Reshaping a nanobody against a carrier domain

The nanobody studied here covers a largely hydrophobic patch of helices and loops, with charged residues around it, on a carrier domain-containing protein from Verrucomicrobiota.

Target sequence: MTTPTKGKTETVRRLILATLPEATGDNPPIFGAGAPLDSLGLVNFLADLEYRLTEELGREIVLASDRAMSQGRSPFRDVASLTDYIVELLAE

Starting nanobody: EVQLVESGGGLVQTGDSLRLSCAASGSSGIFLLMAWFRQAPGKQRELVARVTYRGSIAYADFAKVRFTISRDTAKQTVYLQMSSLRPEDTAVYYCAVLEAFGDYWGQGTQVTVSS

Structure prediction before any mutation:
């Protein structure tokens, strides 16, 4: 199964929100100013999310990837950015 | 402010080995990833190897057999052991790290492999 769909985006978003209990609104922040997680919190969040993605999708997912580098804006700042980043990783 | 200092580059002959080191200082957080990239004249910068905070390692195809990345978390240092060097490995090698807000890059260390 290799084709991304809107269902994949919704699945990824659901798993992110399940891992981030403080999230509210259309685009909840994750890390940064006004966001719930500090650096250590982000590390724990990414580890938990990797586990959930691997379990749900049946493939190893590494979120701390060189693909996140030189992006101009961190993909870890909010739910929408992280969703897009993960969907892109899955299409590789 | 994170500063990265690469060392270990130089001029060597085909078949030689080199070990690159990169020491990070001034960290304000946790490094999600530490990596080596290289850029040969006239080419795009390319990943050589990376290691994540969880210990996951990946190599570019050209590096899989001949190069080994490792890290010393206590020293905030990442290494690249390069073996069986070829003229095609001639490049500036850059250390890079990813933190939550963004990435930091070293100034680079030149590796030149003569025939």
């Amino acid at each position: 199964m290799t084709t991304p769909t809107k269902g994949k985006t919704e699945t990824v978003r659901r798993l992110i929100l399940a891992t981030l209990p403080e999230a509210t609104g259309d685009n909840p922040p994750i890390f940064g100013a006004g966001a719930p997680l500090d650096s250590l919190g982000l590390v724990n969040f990414l580890a938990d999310l990797e586990y959930r993605l691997t379990e749900e999708l049946g493939r190893e997912i590494v979120l701390a990837s060189d693909r996140a580098m030189s992006q101009g804006r961190s993909p870890f700042r909010d739910v929408a950015s992280l969703t897009d980043y993960i969907v892109e990783l899955l299409a590789e | 402010e994170v500063q990265l200092v690469e060392s270990g580059g130089g001029l060597v002959q085909t078949g030689d080995s080199l070990r690159l080191s990169c020491a990070a200082s001034g960290s304000s957080g946790i490094f999600l990833l530490m990596a080596w990239f290289r850029q040969a004249p006239g080419k795009q910068r390319e990943l050589v190897a990376r290691v994540t905070y969880r210990g996951s390692i990946a190599y570019a195809d050209f590096a899989k057999v001949r190069f080994t990345i490792s890290r010393d978390t206590a020293k905030q240092t990442v290494y690249l052991q390069m073996s069986s060097l070829r003229p095609e490995d001639t490049a500036v090698y850059y250390c890079a790290v990813l933190e939550a807000f963004g990435d930091y890059w070293g100034q680079g260390t030149q590796v030149t492999v003569s025939s």

Structures and outcomes alike are computed, so each ranking reflects a predicted interface and no laboratory measurement. Numbering runs sequentially along each chain, without an antibody scheme. Every replacement is in the nanobody, and each round builds on the best design so far.

What do R50I and R54Y do in CDR2, where Arg50 grazes the target's Val62, Ala64 and Asp66, and Arg54 rests on its Ala47 and forms a salt bridge with its Glu50? The variant ranks far worse than the start, with no reliable binding mode. Tyrosine cannot supply the charge pair, a plausible cost, though either replacement could be responsible.

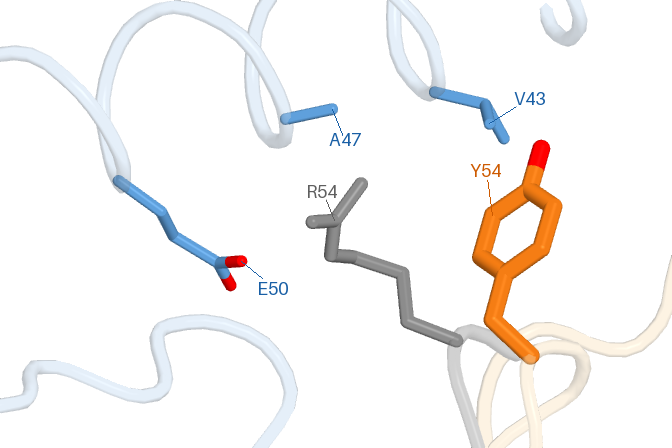
R54Y near the target's Val43, Ala47 and Glu50, overlaid on the earlier pose, with the old side chain gray, the new one orange and target residues blue. In every panel, a dashed line is a polar contact in that particular model; some don't hold up in repeat predictions, and the text doesn't count them.

How do Y53S and D103N fare? Tyr53 in CDR2 covers the target's Val43 and Ala64, while Asp103 in CDR3 meets its Met69 and hydrogen-bonds to its Ser70 backbone. The pair ranks worse. Ser53 only brushes Val43, the nanobody's Thr52 loses Ala64, and Asn103 bonds to the Met69 backbone instead. Lost hydrophobic cover may matter, as may the shifted bond.

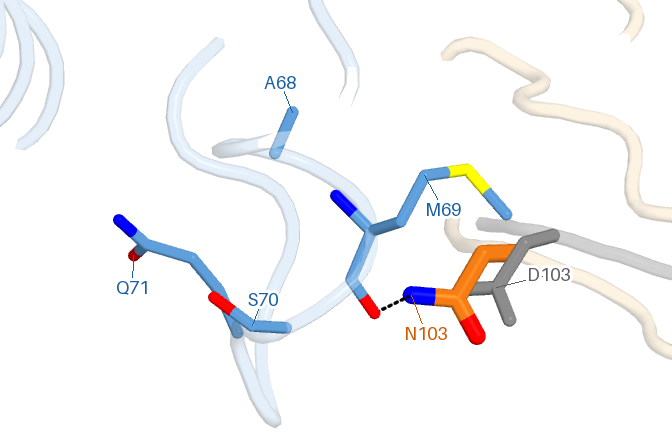
D103N beside the target's Ala68, Met69, Ser70 and Gln71.

What follows from L33M and A58W, given that Leu33 in CDR1 touches the target's Ser65 and Ala58 in CDR2 has no lasting contact? This design ranks better, and both replacements are kept. Met33 reaches the target's Ala64, Ser65, Asp66 and Met69, and the nanobody's Leu98 gains Ala64. Methionine's long, flexible chain probably fits this stretch well, though Trp58, also without lasting contact, could help indirectly.

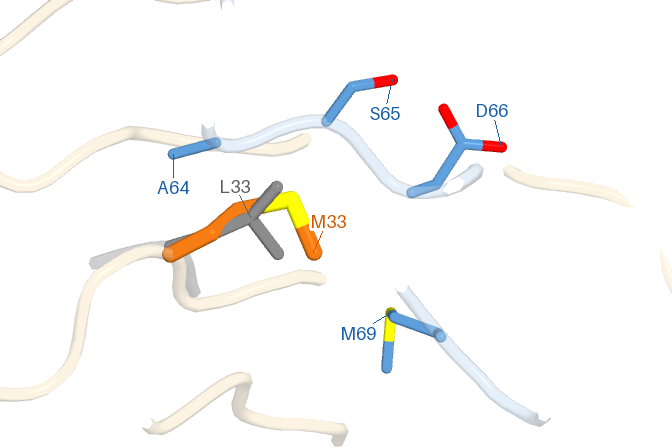
L33M with the target's Ala64, Ser65, Asp66 and Met69.

Leu32 in CDR1 sits against the target's Leu46 and Phe76, so what does L32I do? It ranks far worse. Ile32 keeps both partners and adds the target's Ala64, which the nanobody's Leu98 loses. The contacts hardly explain so large a drop, but branching next to the backbone may suit this site poorly.

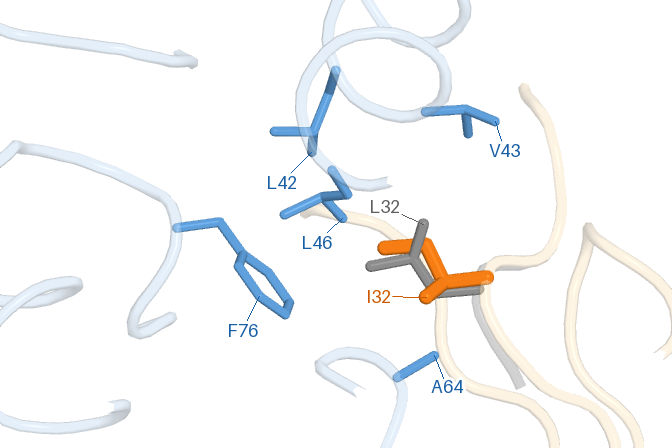
L32I among the target's Leu42, Val43, Leu46, Ala64 and Phe76.

What comes of G29T, Y53R and F101L? Gly29 in CDR1 skims the target's Ser39, Tyr53 covers its Val43 and Ala64 and now hydrogen-bonds to its Ala47 backbone, and Phe101 in CDR3 lies on its Phe31 and Gly32. The result ranks far worse and cannot be placed with confidence. Putting charged arginine on a hydrophobic patch is one possible cause.

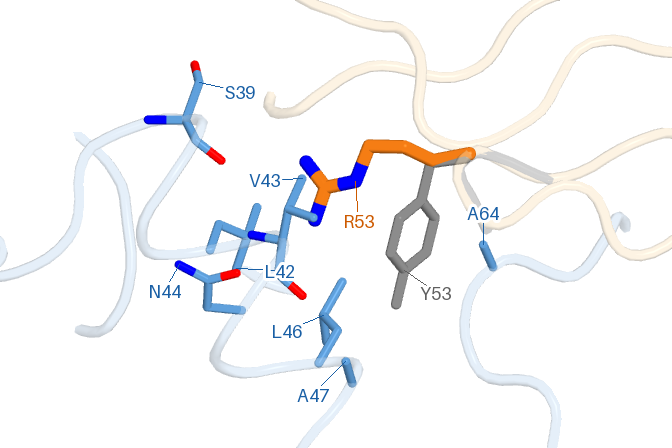
Y53R overlaid on the earlier pose, near the target's Val43, Leu46, Ala47 and Ala64.

How does CDR3 respond to A100K and F101S? Ala100 touches the target's Phe31 and makes a backbone hydrogen bond to its Ser74, while Phe101 contacts Phe31 and Gly32. The design ranks far worse, and its placement is uncertain. Lysine may be too long for this close approach, though its effect cannot be separated from serine's.

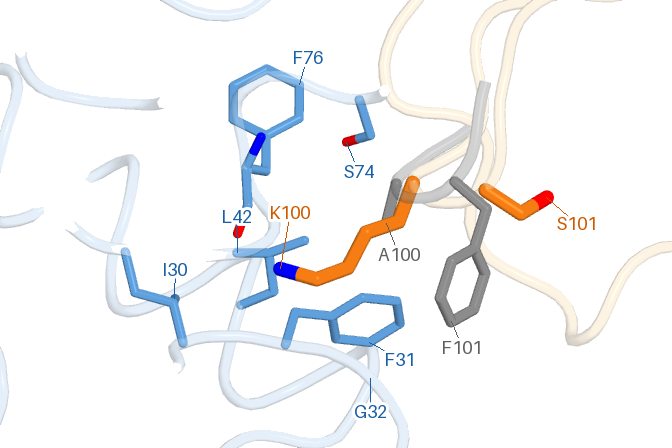
A100K and F101S overlaid on the earlier pose, near the target's Phe31, Gly32, Ser74 and Phe76.

What about L32W, L98Y and F101T? Leu32 meets the target's Leu46 and Phe76, Leu98 in CDR3 its Ala64, Ala68 and Met69, and Phe101 its Phe31 and Gly32. Together they rank far worse, with no dependable model of the complex. Large rings in place of both leucines may overcrowd the center of the interface.

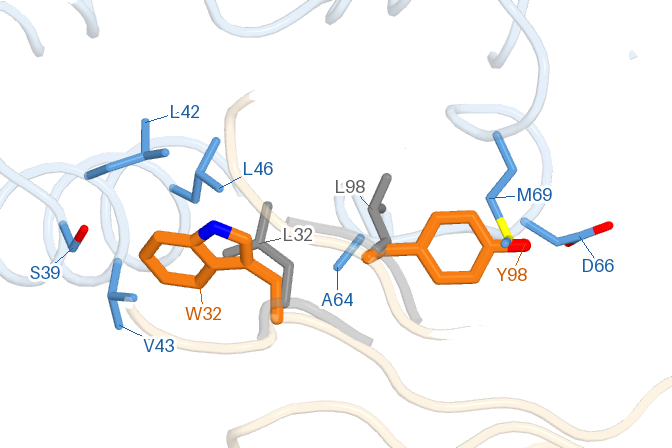
L32W and L98Y overlaid on the earlier pose, near the target's Leu42, Leu46, Ala64 and Met69.

Where do Y53F, E99D and F101D lead? Tyr53 has the target's Val43, Ala64 and Ala47 backbone as partners, Glu99 in CDR3 has no steady partner, and Phe101 has the target's Phe31 and Gly32. The combination ranks better and is carried forward. Phe53 keeps Val43 and Ala64 without the hydrogen bond, Asp99 still lacks a partner, and Asp101 just grazes Phe31. The nanobody's Leu98 trades Met69 for Phe76, and its Ala100 loses the bond to Ser74. These contacts do not clearly explain the gain, but neither the hydroxyl at 53 nor the ring at 101 appears essential.

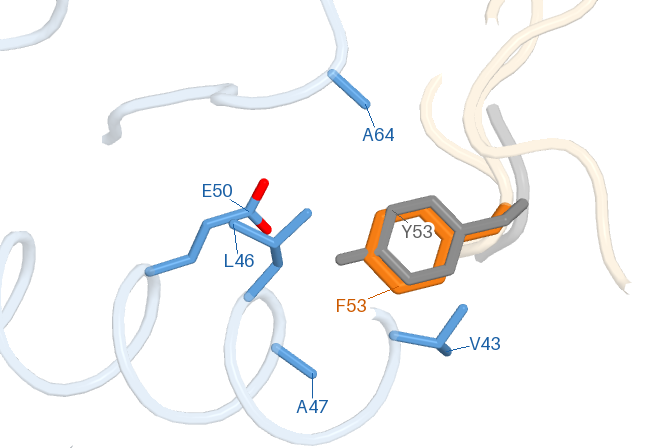
Y53F with the target's Val43, Leu46, Ala47, Glu50 and Ala64.

What does L32V do, with Leu32 still against the target's Leu46 and Phe76? It ranks far worse. Val32 retains both and adds the target's Ala64. The nanobody's Ile30 even gains the target's Leu40 and a backbone bond to Ser39, and Phe53 gains Leu46. Contacts again fail to explain the fall, but valine shares isoleucine's early branch, which may distort the loop.

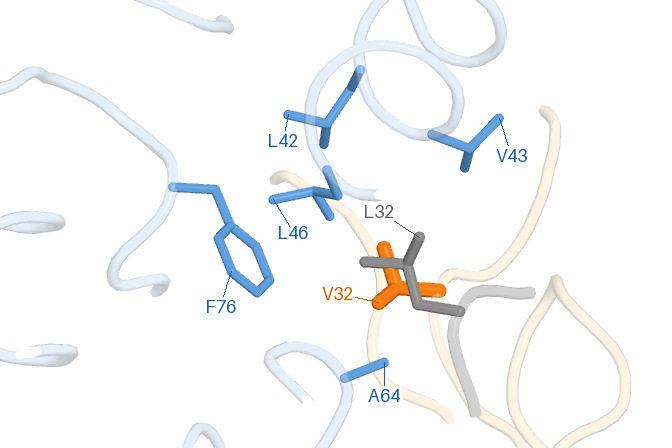
L32V among the target's Leu42, Val43, Leu46, Ala64 and Phe76.

What is the effect of A100G, where Ala100 leans on the target's Phe31? The variant ranks better and becomes the best design so far. Gly100 restores the backbone bond to the target's Ser74, Asp101 forms a salt bridge with its Arg77, and the nanobody's Ile30 gains Leu40 and a backbone bond to Ser39. Losing the methyl group probably lets CDR3 settle where its polar groups can pair.

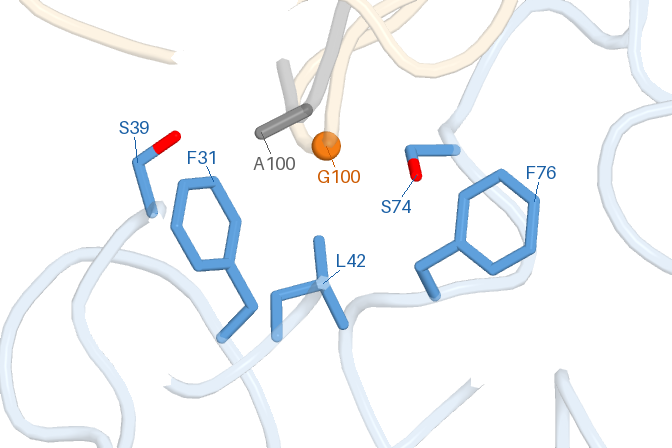
A100G near the target's Phe31, Ser39, Leu42, Ser74 and Phe76.

How do G29H, M33I and R50F perform? Gly29 lightly touches the target's Ser39, Met33 spans its Ala64, Ser65, Asp66 and Met69, and Arg50 skirts its Val62 and Ala64. They rank far worse, leaving the complex poorly defined. Isoleucine lacks methionine's reach and a ring at 50 may crowd the same stretch, but no single cause is established.

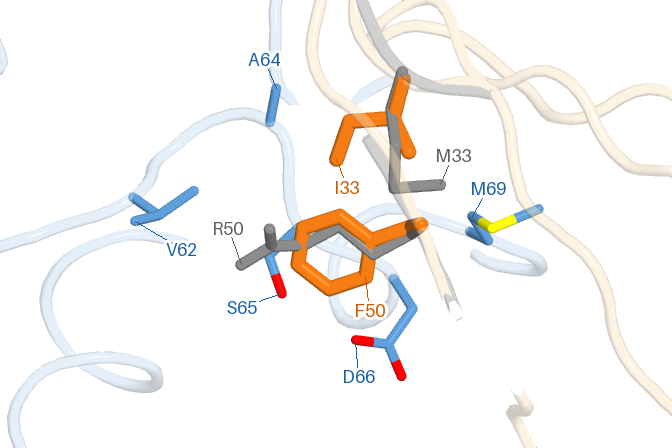
M33I and R50F overlaid on the earlier pose, near the target's Val62, Ala64, Ser65, Asp66 and Met69.

What happens with R50W alone, given Arg50's faint contact with the target's Val62 and Ala64? The design ranks far worse. The nanobody adopts a different pose, with Trp50 against the target's Val43, Ser65 and Met69. The earlier arrangement probably has no room for so broad a ring.

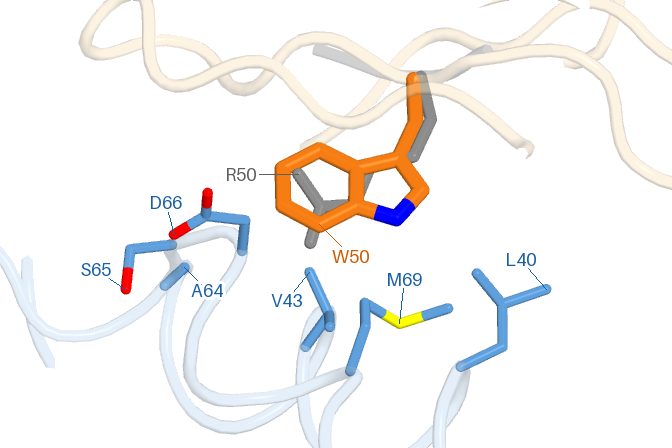
R50W near the target's Val43, Ser65 and Met69, with the old binder overlaid on the new pose.

Leu98 now contacts the target's Ala64, Ala68 and Phe76, so how does L98F compare? It ranks worse. Phe98 keeps Ala68 and Phe76 but exchanges Ala64 for Met69, and the nanobody's Asp101 gains the target's Phe31. A flat, rigid ring may fit this spot less snugly than leucine.

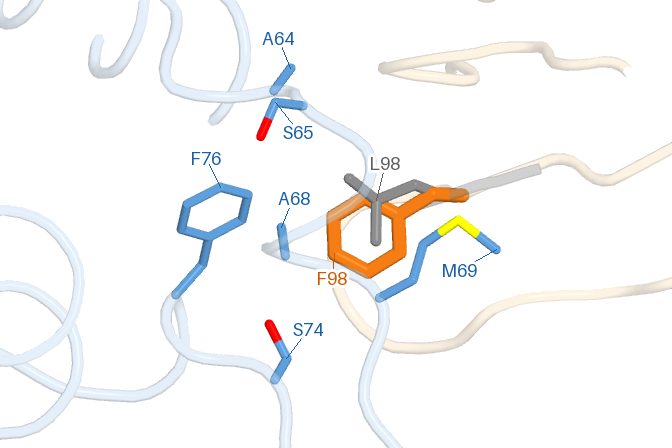
L98F among the target's Ala64, Ala68, Met69 and Phe76.

What does R50N bring, where Arg50 still only grazes the target's Val62 and Ala64? The ranking is about the same, so arginine stays. Asn50 brushes the target's Asp66, and the nanobody's Met33 loses Ser65. The positive charge seems dispensable here, which suggests that tryptophan's trouble is its bulk or hydrophobicity.

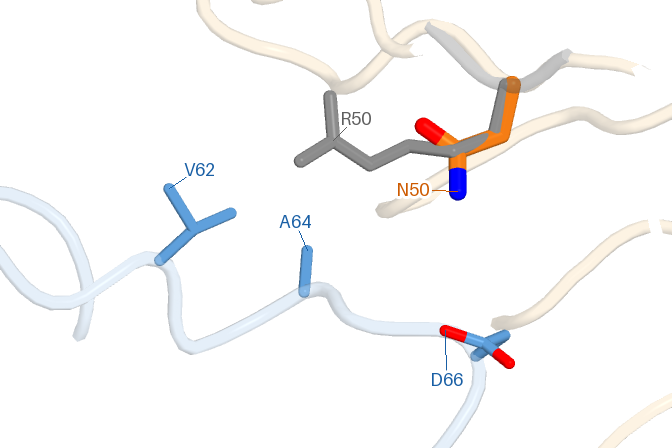
R50N near the target's Val62, Ala64 and Asp66.

What results from L32T, F53R and D103N? Leu32 meets the target's Leu46 and Phe76, Phe53 its Val43, Leu46 and Ala64, and Asp103 its Met69 and Ser70 backbone. The variant ranks far worse, and no trustworthy pose emerges. Threonine and arginine both bring polar groups to the hydrophobic patch, and threonine also branches early, so several explanations fit.

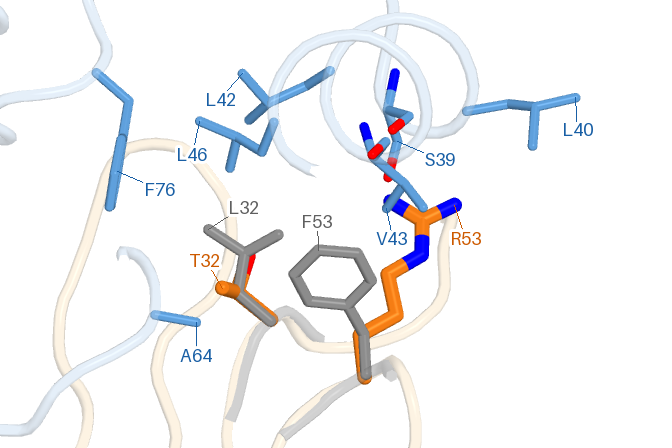
L32T and F53R overlaid on the earlier pose, near the target's Val43, Leu46, Ala64 and Phe76.

How do L32A, F53Y and D103Q fare, replacing those same residues with the same target partners? They rank worse. Ala32 only skims the target's Val43, Leu46 and Ala64, Tyr53 keeps just Val43, and Gln103 bonds to the Met69 backbone instead of Ser70. The nanobody's Ile30 touches Ser39 but loses its bond there. Thinner hydrophobic packing likely contributes. The drop is milder than with isoleucine or valine at 32, hinting that branching there costs more than small size.

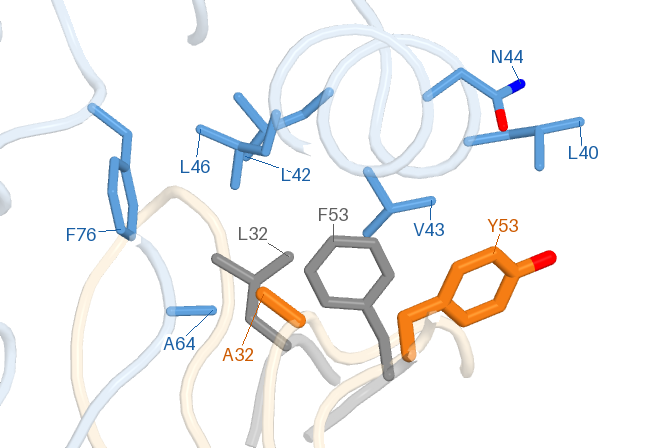
F53Y and L32A near the target's Val43, Leu46, Ala64 and Phe76.

The best design overall carries L33M, Y53F, A58W, E99D, A100G and F101D. It ranks far better than the start, and its predicted interface is confident.

Final nanobody: EVQLVESGGGLVQTGDSLRLSCAASGSSGIFLMMAWFRQAPGKQRELVARVTFRGSIWYADFAKVRFTISRDTAKQTVYLQMSSLRPEDTAVYYCAVLDGDGDYWGQGTQVTVSS

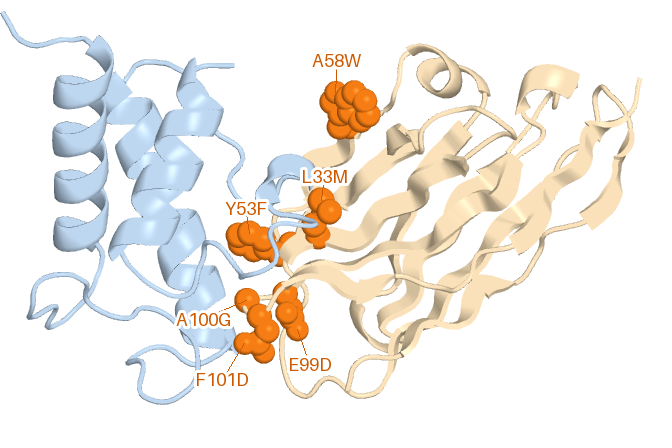
The whole final complex, with the target pale blue, the nanobody pale orange and side chains that differ from the start as orange spheres.

For this target, the predictions favor a closely fitted hydrophobic center. The nanobody's Leu32 meets the target's Leu46 and Phe76, Phe53 covers Val43, Leu46 and Ala64, Leu98 contacts Ala64, Ala68 and Phe76, and Ile30 lies on Leu40 and Val43. Flexible Met33 spans the target's Ala64 to Asp66 and reaches Met69, which also meets the framework's Phe37 and Trp105. Of these, the preferences for leucine at 32 and 98 are supported by single replacements.

Around that center, the predictions favor matched polar partners: the nanobody's Arg54 for the target's Glu50, Asp101 for Arg77, Asp103 for the Ser70 backbone, and glycine at 100 for a backbone bond to Ser74. They disfavor isoleucine or valine at 32, phenylalanine at 98 and tryptophan at 50, where arginine or asparagine serves. Serine or arginine at 53 and lysine at 100 also look unfavorable, though only in combinations. Added contacts alone do not reliably improve a design's predicted fit.